# Designing an antibody against an HTH araC/xylS-type protein

The target is an HTH araC/xylS-type domain-containing protein from Actinomycetes, possibly just one domain of it.

Target sequence: MSRATFVRHFSHRTGMTVGTFLTHVRMMIAADLLTETDLTVAAVAAKVGYHSESAFGRAFRLASGSTPARFRRSSAA

Starting antibody Fv, numbered sequentially along each chain: VH: EVQLVESGGGLVQPGGSLRLSCAASGFFIYFFYIHWVRQAPGKGLEWVASIRGRDGTTSYADSVKGRFTISADTSKNTAYLQMNSLRAEDTAVYYCARGRPSDGSSYYSSNGLEYWGQGTLVTVSS VL: DIQMTQSPSSLSASVGDRVTITCRASQSIGNNLAWYQQKPGKAPKLLIYSASSLQSGVPSRFSGSRSGTDFTLTISSLQPEDFATYYCQQYYSSTPWTFGQGTKVEIK

Computed backbone of the complex, before any changes:
Amino acid sequence: MSRATFVRHFSHRTGMTVGTFLTHVRMMIAADLLTETDLTVAAVAAKVGYHSESAFGRAFRLASGSTPARFRRSSAA
Amino acid sequence: EVQLVESGGGLVQPGGSLRLSCAASGFFIYFFYIHWVRQAPGKGLEWVASIRGRDGTTSYADSVKGRFTISADTSKNTAYLQMNSLRAEDTAVYYCARGRPSDGSSYYSSNGLEYWGQGTLVTVSS
Amino acid sequence: DIQMTQSPSSLSASVGDRVTITCRASQSIGNNLAWYQQKPGKAPKLLIYSASSLQSGVPSRFSGSRSGTDFTLTISSLQPEDFATYYCQQYYSSTPWTFGQGTKVEIK
């Protein structure tokens, strides 16, 4: 399957671009790390493929409506 | 751009079933509560059900409990309302809405309903 | 259940008037109250959240306030586009959420 064919088929089936879906998966993994471990926000950022904590923080806030630190605190119920 | 699009409404007989869809774009439903709110013709707003996308935690109004099931498919970024044992009083326009996260400290609850779809009409009639 | 008693059920006002709509909660809900505007044939639109916080894109003529369990939506200078039905909604507990019965605002 060509890259172009895969991207079109994937986008049609899911309603997302491949890049958006990959970002979705990274943010879900980050949420689990924030709630299930005591890793620093910087370490979580690195584990999900971000070169900087600030870039991760912006992406996480766009995806979740919350900063990583607030997300961790809210989830510690 | 945040968008919610409802579908699946229609005419159904009492006792019948119908499944509504709420397709989301511009955000990931995993991180939000998604709500269904209905409005009978000429009447006010009634909350129906909510789901937290992250863990699937659900809640229901007493009037629909046991008959309706809210669900989410994060891979399709879509929420659903399965409506069983439908009654005439379930006739309404059904809206889906994304909850506004409160100041980051209470992402488990919604601080008002920030984005709404256009609604889909469900008519339950013999 | 937390009941929201909204008043008045309808009102008529002229362009430029100050309009006040109230909701009373049957118990303390803190600031966990939202106001919505709904025009005929359209979905509701969030105006105010947390009792007094203005939602992005909402004109500054709209404001909200709280005194105990009494909540007020104020339109400081009514405009023709403000013809609509307004609802309050409490979200204090996880469930059930409840709306006021609505206030229809008609422009003279």

All structures and binding effects described here are computed predictions, not measurements.

## Trial 1

The starting design, the first incumbent, has no reliably modelled position on the target, so its contacts are unknown. What follows from swapping heavy-chain Asp103 to Glu in CDR-H3?

Computed binding stays about level, and the incumbent remains. Glu carries the same charge on a longer arm, and the placement is still uncertain.

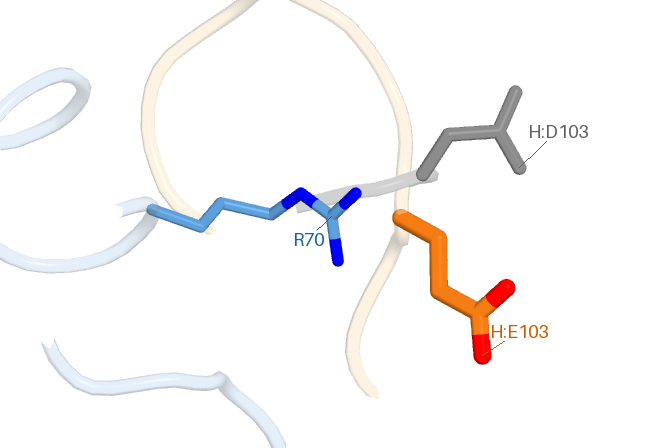
Heavy-chain Asp103 to Glu near target Arg70, with the old side chain gray, the new one orange and target residues blue. Dashes in these pictures mark polar contacts in a single prediction; the description keeps to bonds found in a majority of the models.

## Trial 2

Heavy-chain Ser105, also in CDR-H3, has no assignable partner. How does Ser105 to Thr fare?

The two are about even in silico. Thr keeps the hydroxyl and adds a methyl without settling the pose, and the swap is set aside.

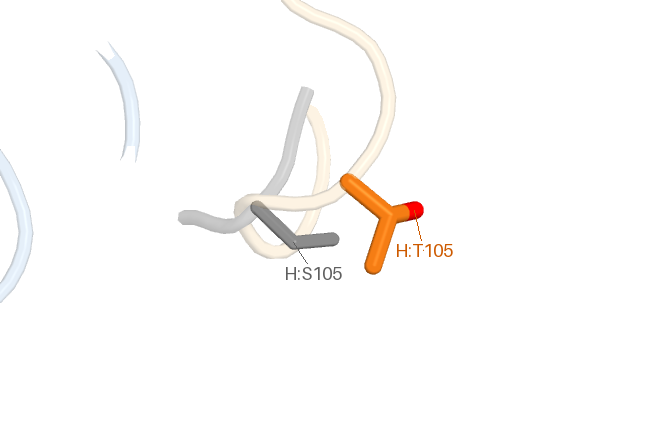
Heavy-chain Ser105 to Thr, with the old binder laid onto the new pose and no target residue close enough to draw.

## Trial 3

The contacts of heavy-chain Phe31 in CDR-H1 are likewise unresolved. What does Phe31 to Met do?

It underperforms in silico and is dropped. A flexible chain may be a poor substitute for a rigid ring, though neither model is firm enough to show why.

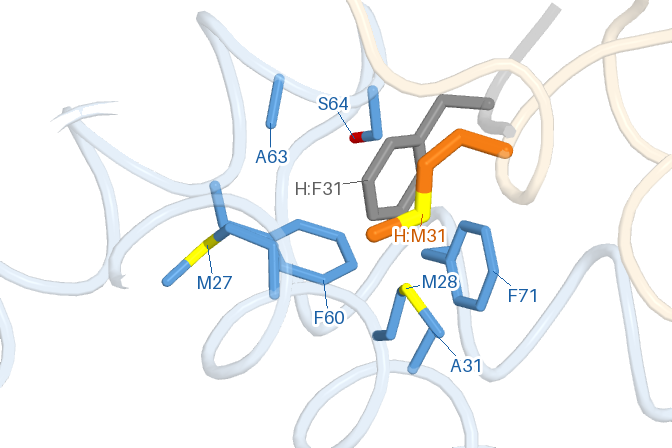
Heavy-chain Phe31 to Met, with target Met27, Met28, Ala31, Phe60, Ala63, Ser64 and Phe71.

## Trial 4

With the same ring still unplaced, what comes of heavy-chain Phe31 to Ala?

Computed binding goes down, so Phe stays. The pose remains doubtful, but the Met and Ala results together suggest that the ring is useful.

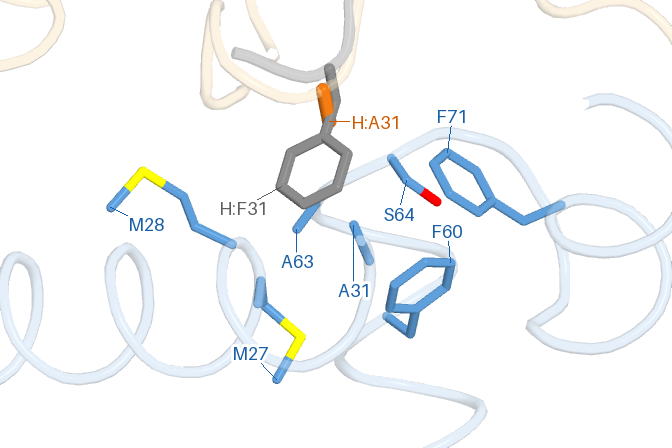
Heavy-chain Phe31 to Ala, with target Met27, Met28, Ala31, Phe60, Ala63, Ser64 and Phe71.

## Trial 5

Heavy-chain Tyr33 in CDR-H1 has no known partner either. How does the charged swap Tyr33 to Arg compare?

The variant is predicted to bind more tightly and becomes the incumbent. Its pose is clear enough to read, yet Arg33 forms no lasting contact with the target. The benefit may be indirect, perhaps through loop shape.

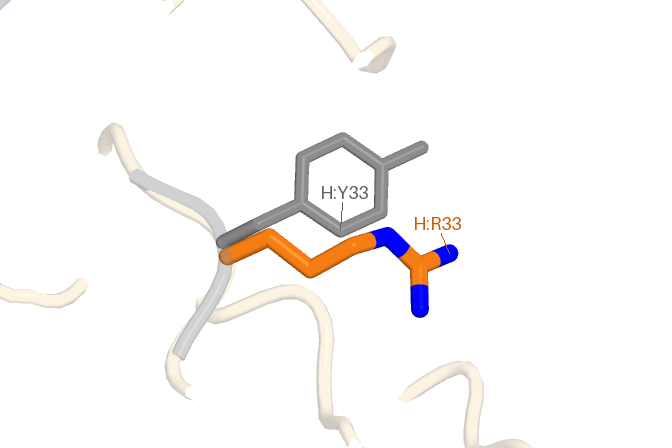
Heavy-chain Tyr33 to Arg, with no target residue close enough to draw.

## Trial 6

In CDR-H1, heavy-chain Tyr30 rests against target Met28 and hydrogen-bonds to target Asp32. What is the effect of Tyr30 to Phe?

Predicted binding hardly moves, and Tyr is retained. Phe loses the hydrogen bond but touches both Met28 and Ala31 of the target, which may compensate. Meanwhile, heavy-chain Arg54 replaces heavy-chain Tyr107 against target Phe71.

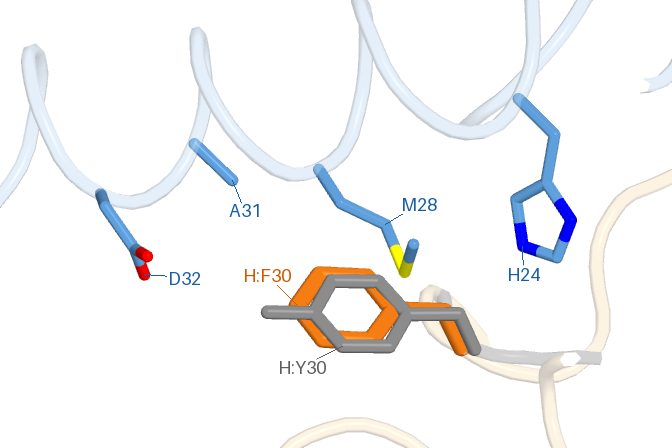
Heavy-chain Tyr30 to Phe, with target His24, Met28, Ala31 and Asp32.

## Trial 7

Heavy-chain Phe28 in CDR-H1 lies across target Thr20, Thr23, His24 and Ala63. Where does Phe28 to Val leave the design?

It outperforms the incumbent by a wide margin in silico and takes its place. Val keeps the contacts with target His24 and Ala63 and adds a backbone-to-backbone hydrogen bond with Ala63. Heavy-chain framework residues Thr74 and Asn77 now reach target Met28 and His24, respectively. The smaller side chain probably lets the antibody sit closer.

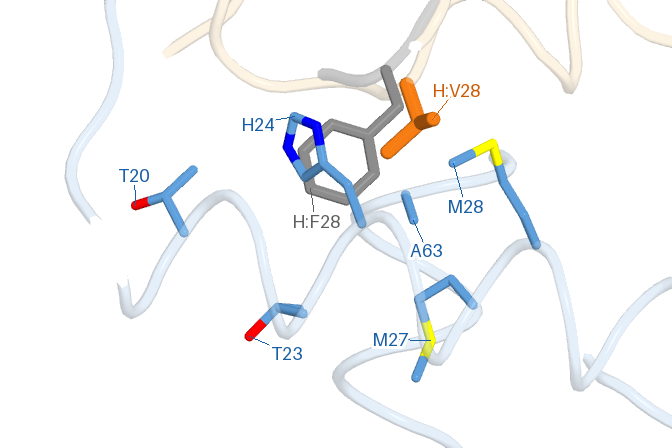
Heavy-chain Phe28 to Val, with target Thr20, Thr23, His24, Met27, Met28 and Ala63.

## Trial 8

Heavy-chain Tyr30 still meets target Met28 and hydrogen-bonds to target Asp32. What happens with Tyr30 to Val?

Computed binding falls sharply, and the swap is discarded. Val still touches Met28, but it offers neither a broad ring nor a hydroxyl for Asp32, and both losses probably matter.

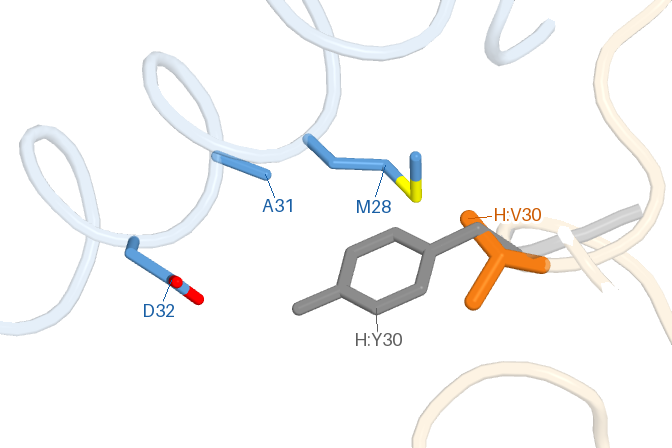
Heavy-chain Tyr30 to Val, with target Met28, Ala31 and Asp32.

## Trial 9

Heavy-chain Tyr107 in CDR-H3 only grazes target Ser75. How does Tyr107 to Ser turn out?

The score is essentially unchanged, and Tyr stays. Ser makes no consistent target contact, which suggests that the ring contributes little in this incumbent.

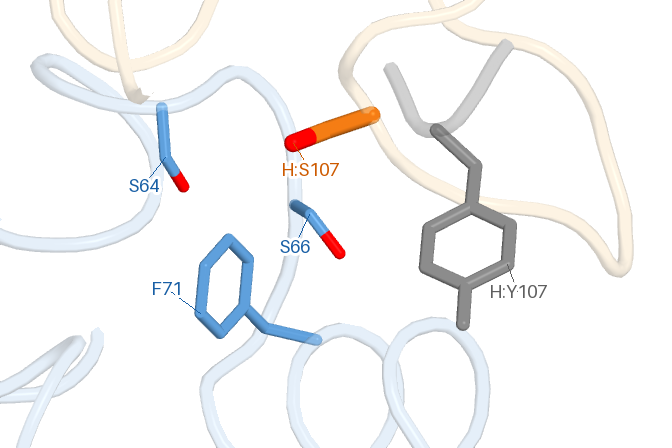
Heavy-chain Tyr107 to Ser, with the old binder laid onto the new pose beside target Ser64, Ser66 and Phe71.

## Trial 10

With heavy-chain Val28 in place, heavy-chain Tyr30 contacts target Met28 and hydrogen-bonds to target Asp32. What does Tyr30 to Phe do in this setting?

The variant is inferior by the score and is not kept. Phe touches only Met28, without the Ala31 contact it gained in trial 6, so the lost hydrogen bond seems to go uncompensated. A swap's effect can depend on its neighbors.

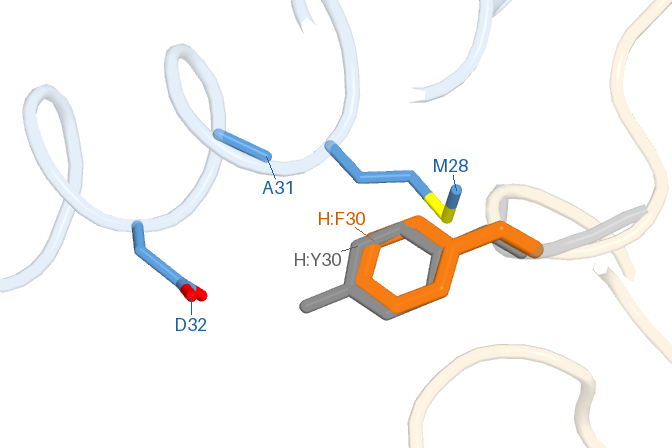
Heavy-chain Tyr30 to Phe, with target Met28, Ala31 and Asp32.

## Trial 11

Heavy-chain Arg52 in CDR-H2 has no persistent contact with the target. What results from Arg52 to Asn?

Computed binding goes up, making this the incumbent. Asn stays clear of the target too, but other heavy-chain residues gain partners. Tyr30 reaches target Ala31, Arg54 forms a salt bridge with target Glu36, and Tyr107 hydrogen-bonds to the backbone of target Ser64. Removing a long, charged side chain may let the nearby loops settle.

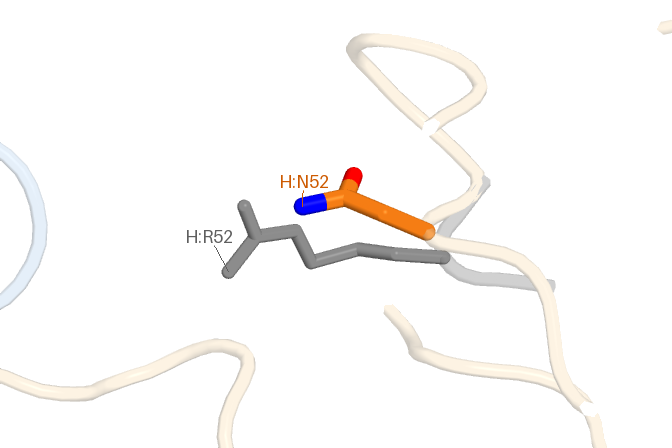
Heavy-chain Arg52 to Asn, with no target residue close enough to draw.

## Trial 12

Heavy-chain Tyr30 now lies against target Met28 and Ala31 while hydrogen-bonding to target Asp32. How does Tyr30 to Lys compare?

It is predicted to bind much more weakly, so Tyr remains. Lys could in principle pair with Asp32, but it keeps only the Met28 contact. The salt bridge from heavy-chain Arg54 to target Glu36 also disappears. A positive charge apparently cannot replace a ring that holds a hydroxyl in position.

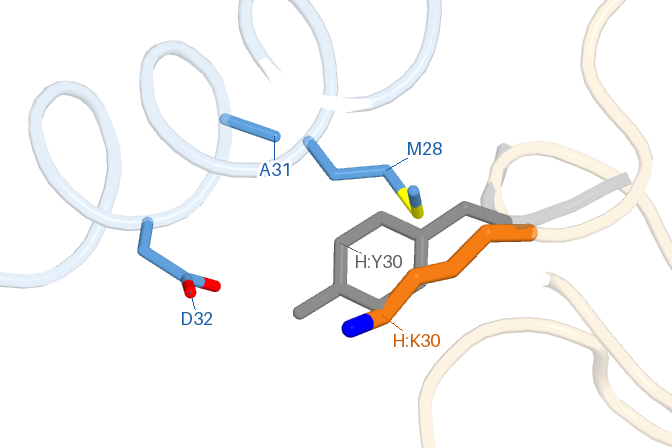
Heavy-chain Tyr30 to Lys, with target Met28, Ala31 and Asp32.

## Trial 13

Heavy-chain Val28 sits against target His24 and Ala63, with a backbone hydrogen bond to the latter. What does Val28 to Tyr bring?

The swap is computed to be strongly unfavorable and is rejected. Tyr still touches both residues and hydrogen-bonds to the backbone of target Thr20, but the bond to Ala63 is gone. Heavy-chain Tyr30, Arg54 and Thr74 also lose target Ala31, Glu36 and Met28, respectively. Like the original Phe, this ring probably props the surfaces apart.

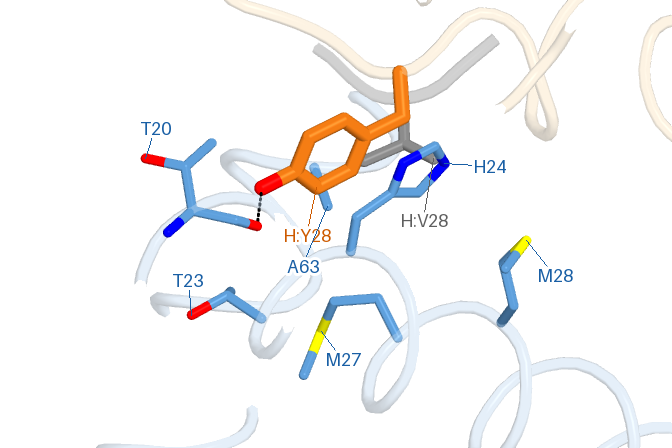
Heavy-chain Val28 to Tyr, with target Thr20, Thr23, His24, Met27, Met28 and Ala63.

## Trial 14

Heavy-chain Gly26 in CDR-H1 just brushes target Leu62. What is the outcome of Gly26 to Ser?

Predicted binding is much the same, and the incumbent stands. Ser makes the same glancing contact, so this edge position seems to have room for a small side chain.

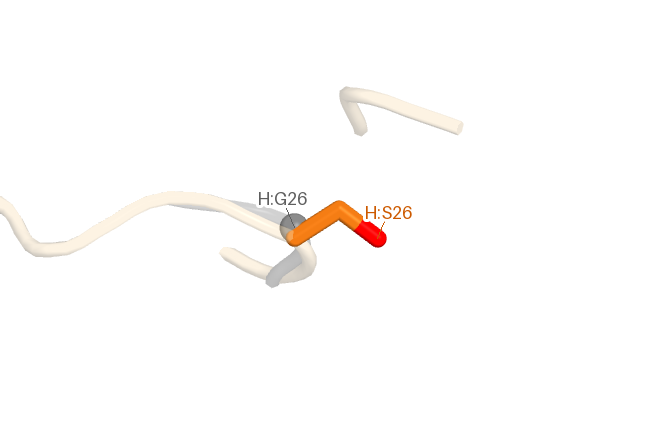
Heavy-chain Gly26 to Ser, with no target residue close enough to draw.

## Trial 15

Heavy-chain Phe32 in CDR-H1 leans on target Ser64. How does Phe32 to Leu perform?

It underperforms in silico, and Phe is kept. Leu only skims target Ala63 and Ser64. Although also hydrophobic, it likely covers this surface less well than a flat ring.

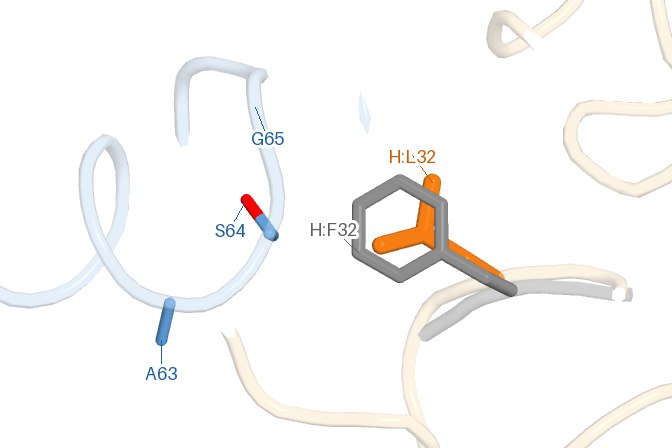
Heavy-chain Phe32 to Leu, with target Ala63, Ser64 and Gly65.

## Trial 16

Heavy-chain Gly104 in CDR-H3 makes faint contact with target Ser74. What follows from Gly104 to Thr?

The computed effect is about neutral, so Gly stays. Thr finds no regular partner, and the lost contact was probably too marginal to matter.

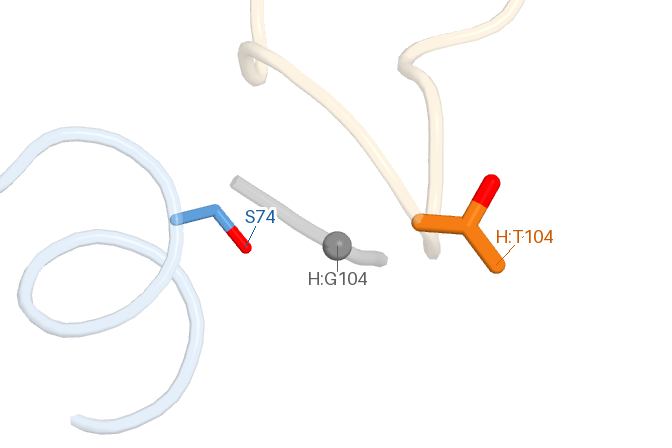
Heavy-chain Gly104 to Thr, with target Ser74.

## Trial 17

Heavy-chain Asp103 forms a salt bridge with target Arg70 in the incumbent. What does Asp103 to Glu do here?

The designs are roughly tied in silico, and Asp is retained. Glu makes the same salt bridge, presumably because the flexible arginine accommodates either length.

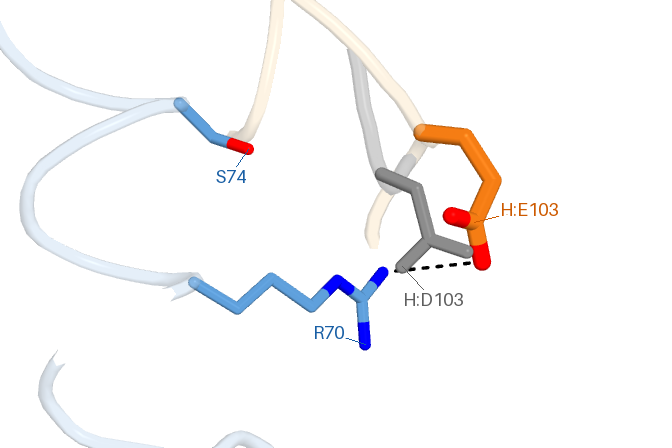
Heavy-chain Asp103 to Glu, with target Arg70 and Ser74.

## Trial 18

Heavy-chain Phe31 nestles among target Met27, Ala31, Phe60, Ala63, Ser64 and Phe71. How does Phe31 to Ala fare on this incumbent?

Computed binding drops steeply, and the swap is dropped. Ala reaches only Ser64, and heavy-chain Arg54 loses its hydrogen bond to target Thr35. The ring appears to anchor the antibody in a largely hydrophobic pocket that a methyl cannot fill, consistent with trials 3 and 4.

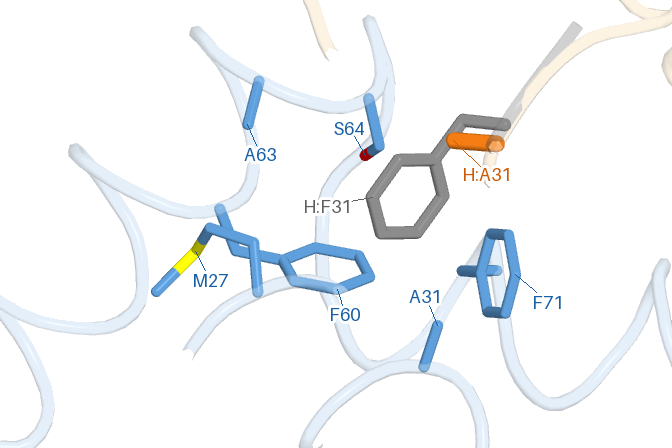
Heavy-chain Phe31 to Ala, with target Met27, Ala31, Phe60, Ala63, Ser64 and Phe71.

## The resulting design

The best design comes from trial 11 and carries heavy-chain Phe28 to Val, Tyr33 to Arg and Arg52 to Asn. It far outperforms the start in silico, and its interface is predicted with confidence.

Final sequence: VH: EVQLVESGGGLVQPGGSLRLSCAASGFVIYFFRIHWVRQAPGKGLEWVASINGRDGTTSYADSVKGRFTISADTSKNTAYLQMNSLRAEDTAVYYCARGRPSDGSSYYSSNGLEYWGQGTLVTVSS VL: DIQMTQSPSSLSASVGDRVTITCRASQSIGNNLAWYQQKPGKAPKLLIYSASSLQSGVPSRFSGSRSGTDFTLTISSLQPEDFATYYCQQYYSSTPWTFGQGTKVEIK

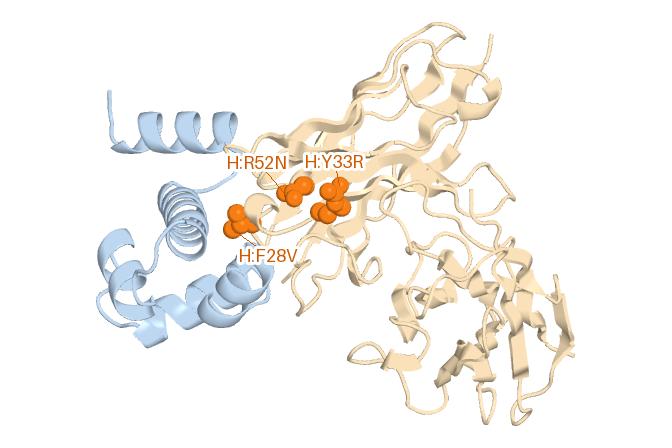
The whole final complex, with the target pale blue, the binder pale orange and the side chains that differ from the start as orange spheres.

## What the predictions favor

CDR-H1 carries the core of the modelled interface. The predictions favor a compact Val at heavy-chain 28, whose backbone can bond to target Ala63, and Tyr at heavy-chain 30, with its ring on target Met28 and Ala31 and its hydroxyl at target Asp32. They favor Phe at heavy-chain 31, in the pocket lined by target Met27, Phe60 and Phe71, and Phe at heavy-chain 32, against target Ser64.

Charges pair up around this core. Heavy-chain Arg54, never itself swapped, bridges target Asp32 and Glu36 and hydrogen-bonds to target Thr35. Either Asp or Glu at heavy-chain 103 suits target Arg70. Heavy-chain Tyr107 meets target Ser64, Ser66, Phe71 and Ser74, though it was tested only before it made these contacts. Framework contacts come from heavy-chain Thr74, Lys76 and Asn77, while heavy-chain Arg33 and Asn52 seem to help indirectly.

Within the heavy chain, the predictions argue against a bulky aromatic at 28, against losing the ring or hydroxyl at 30, and against giving up the rings at 31 and 32. The small swaps tried at 26, 104 and 105 offer no computed gain.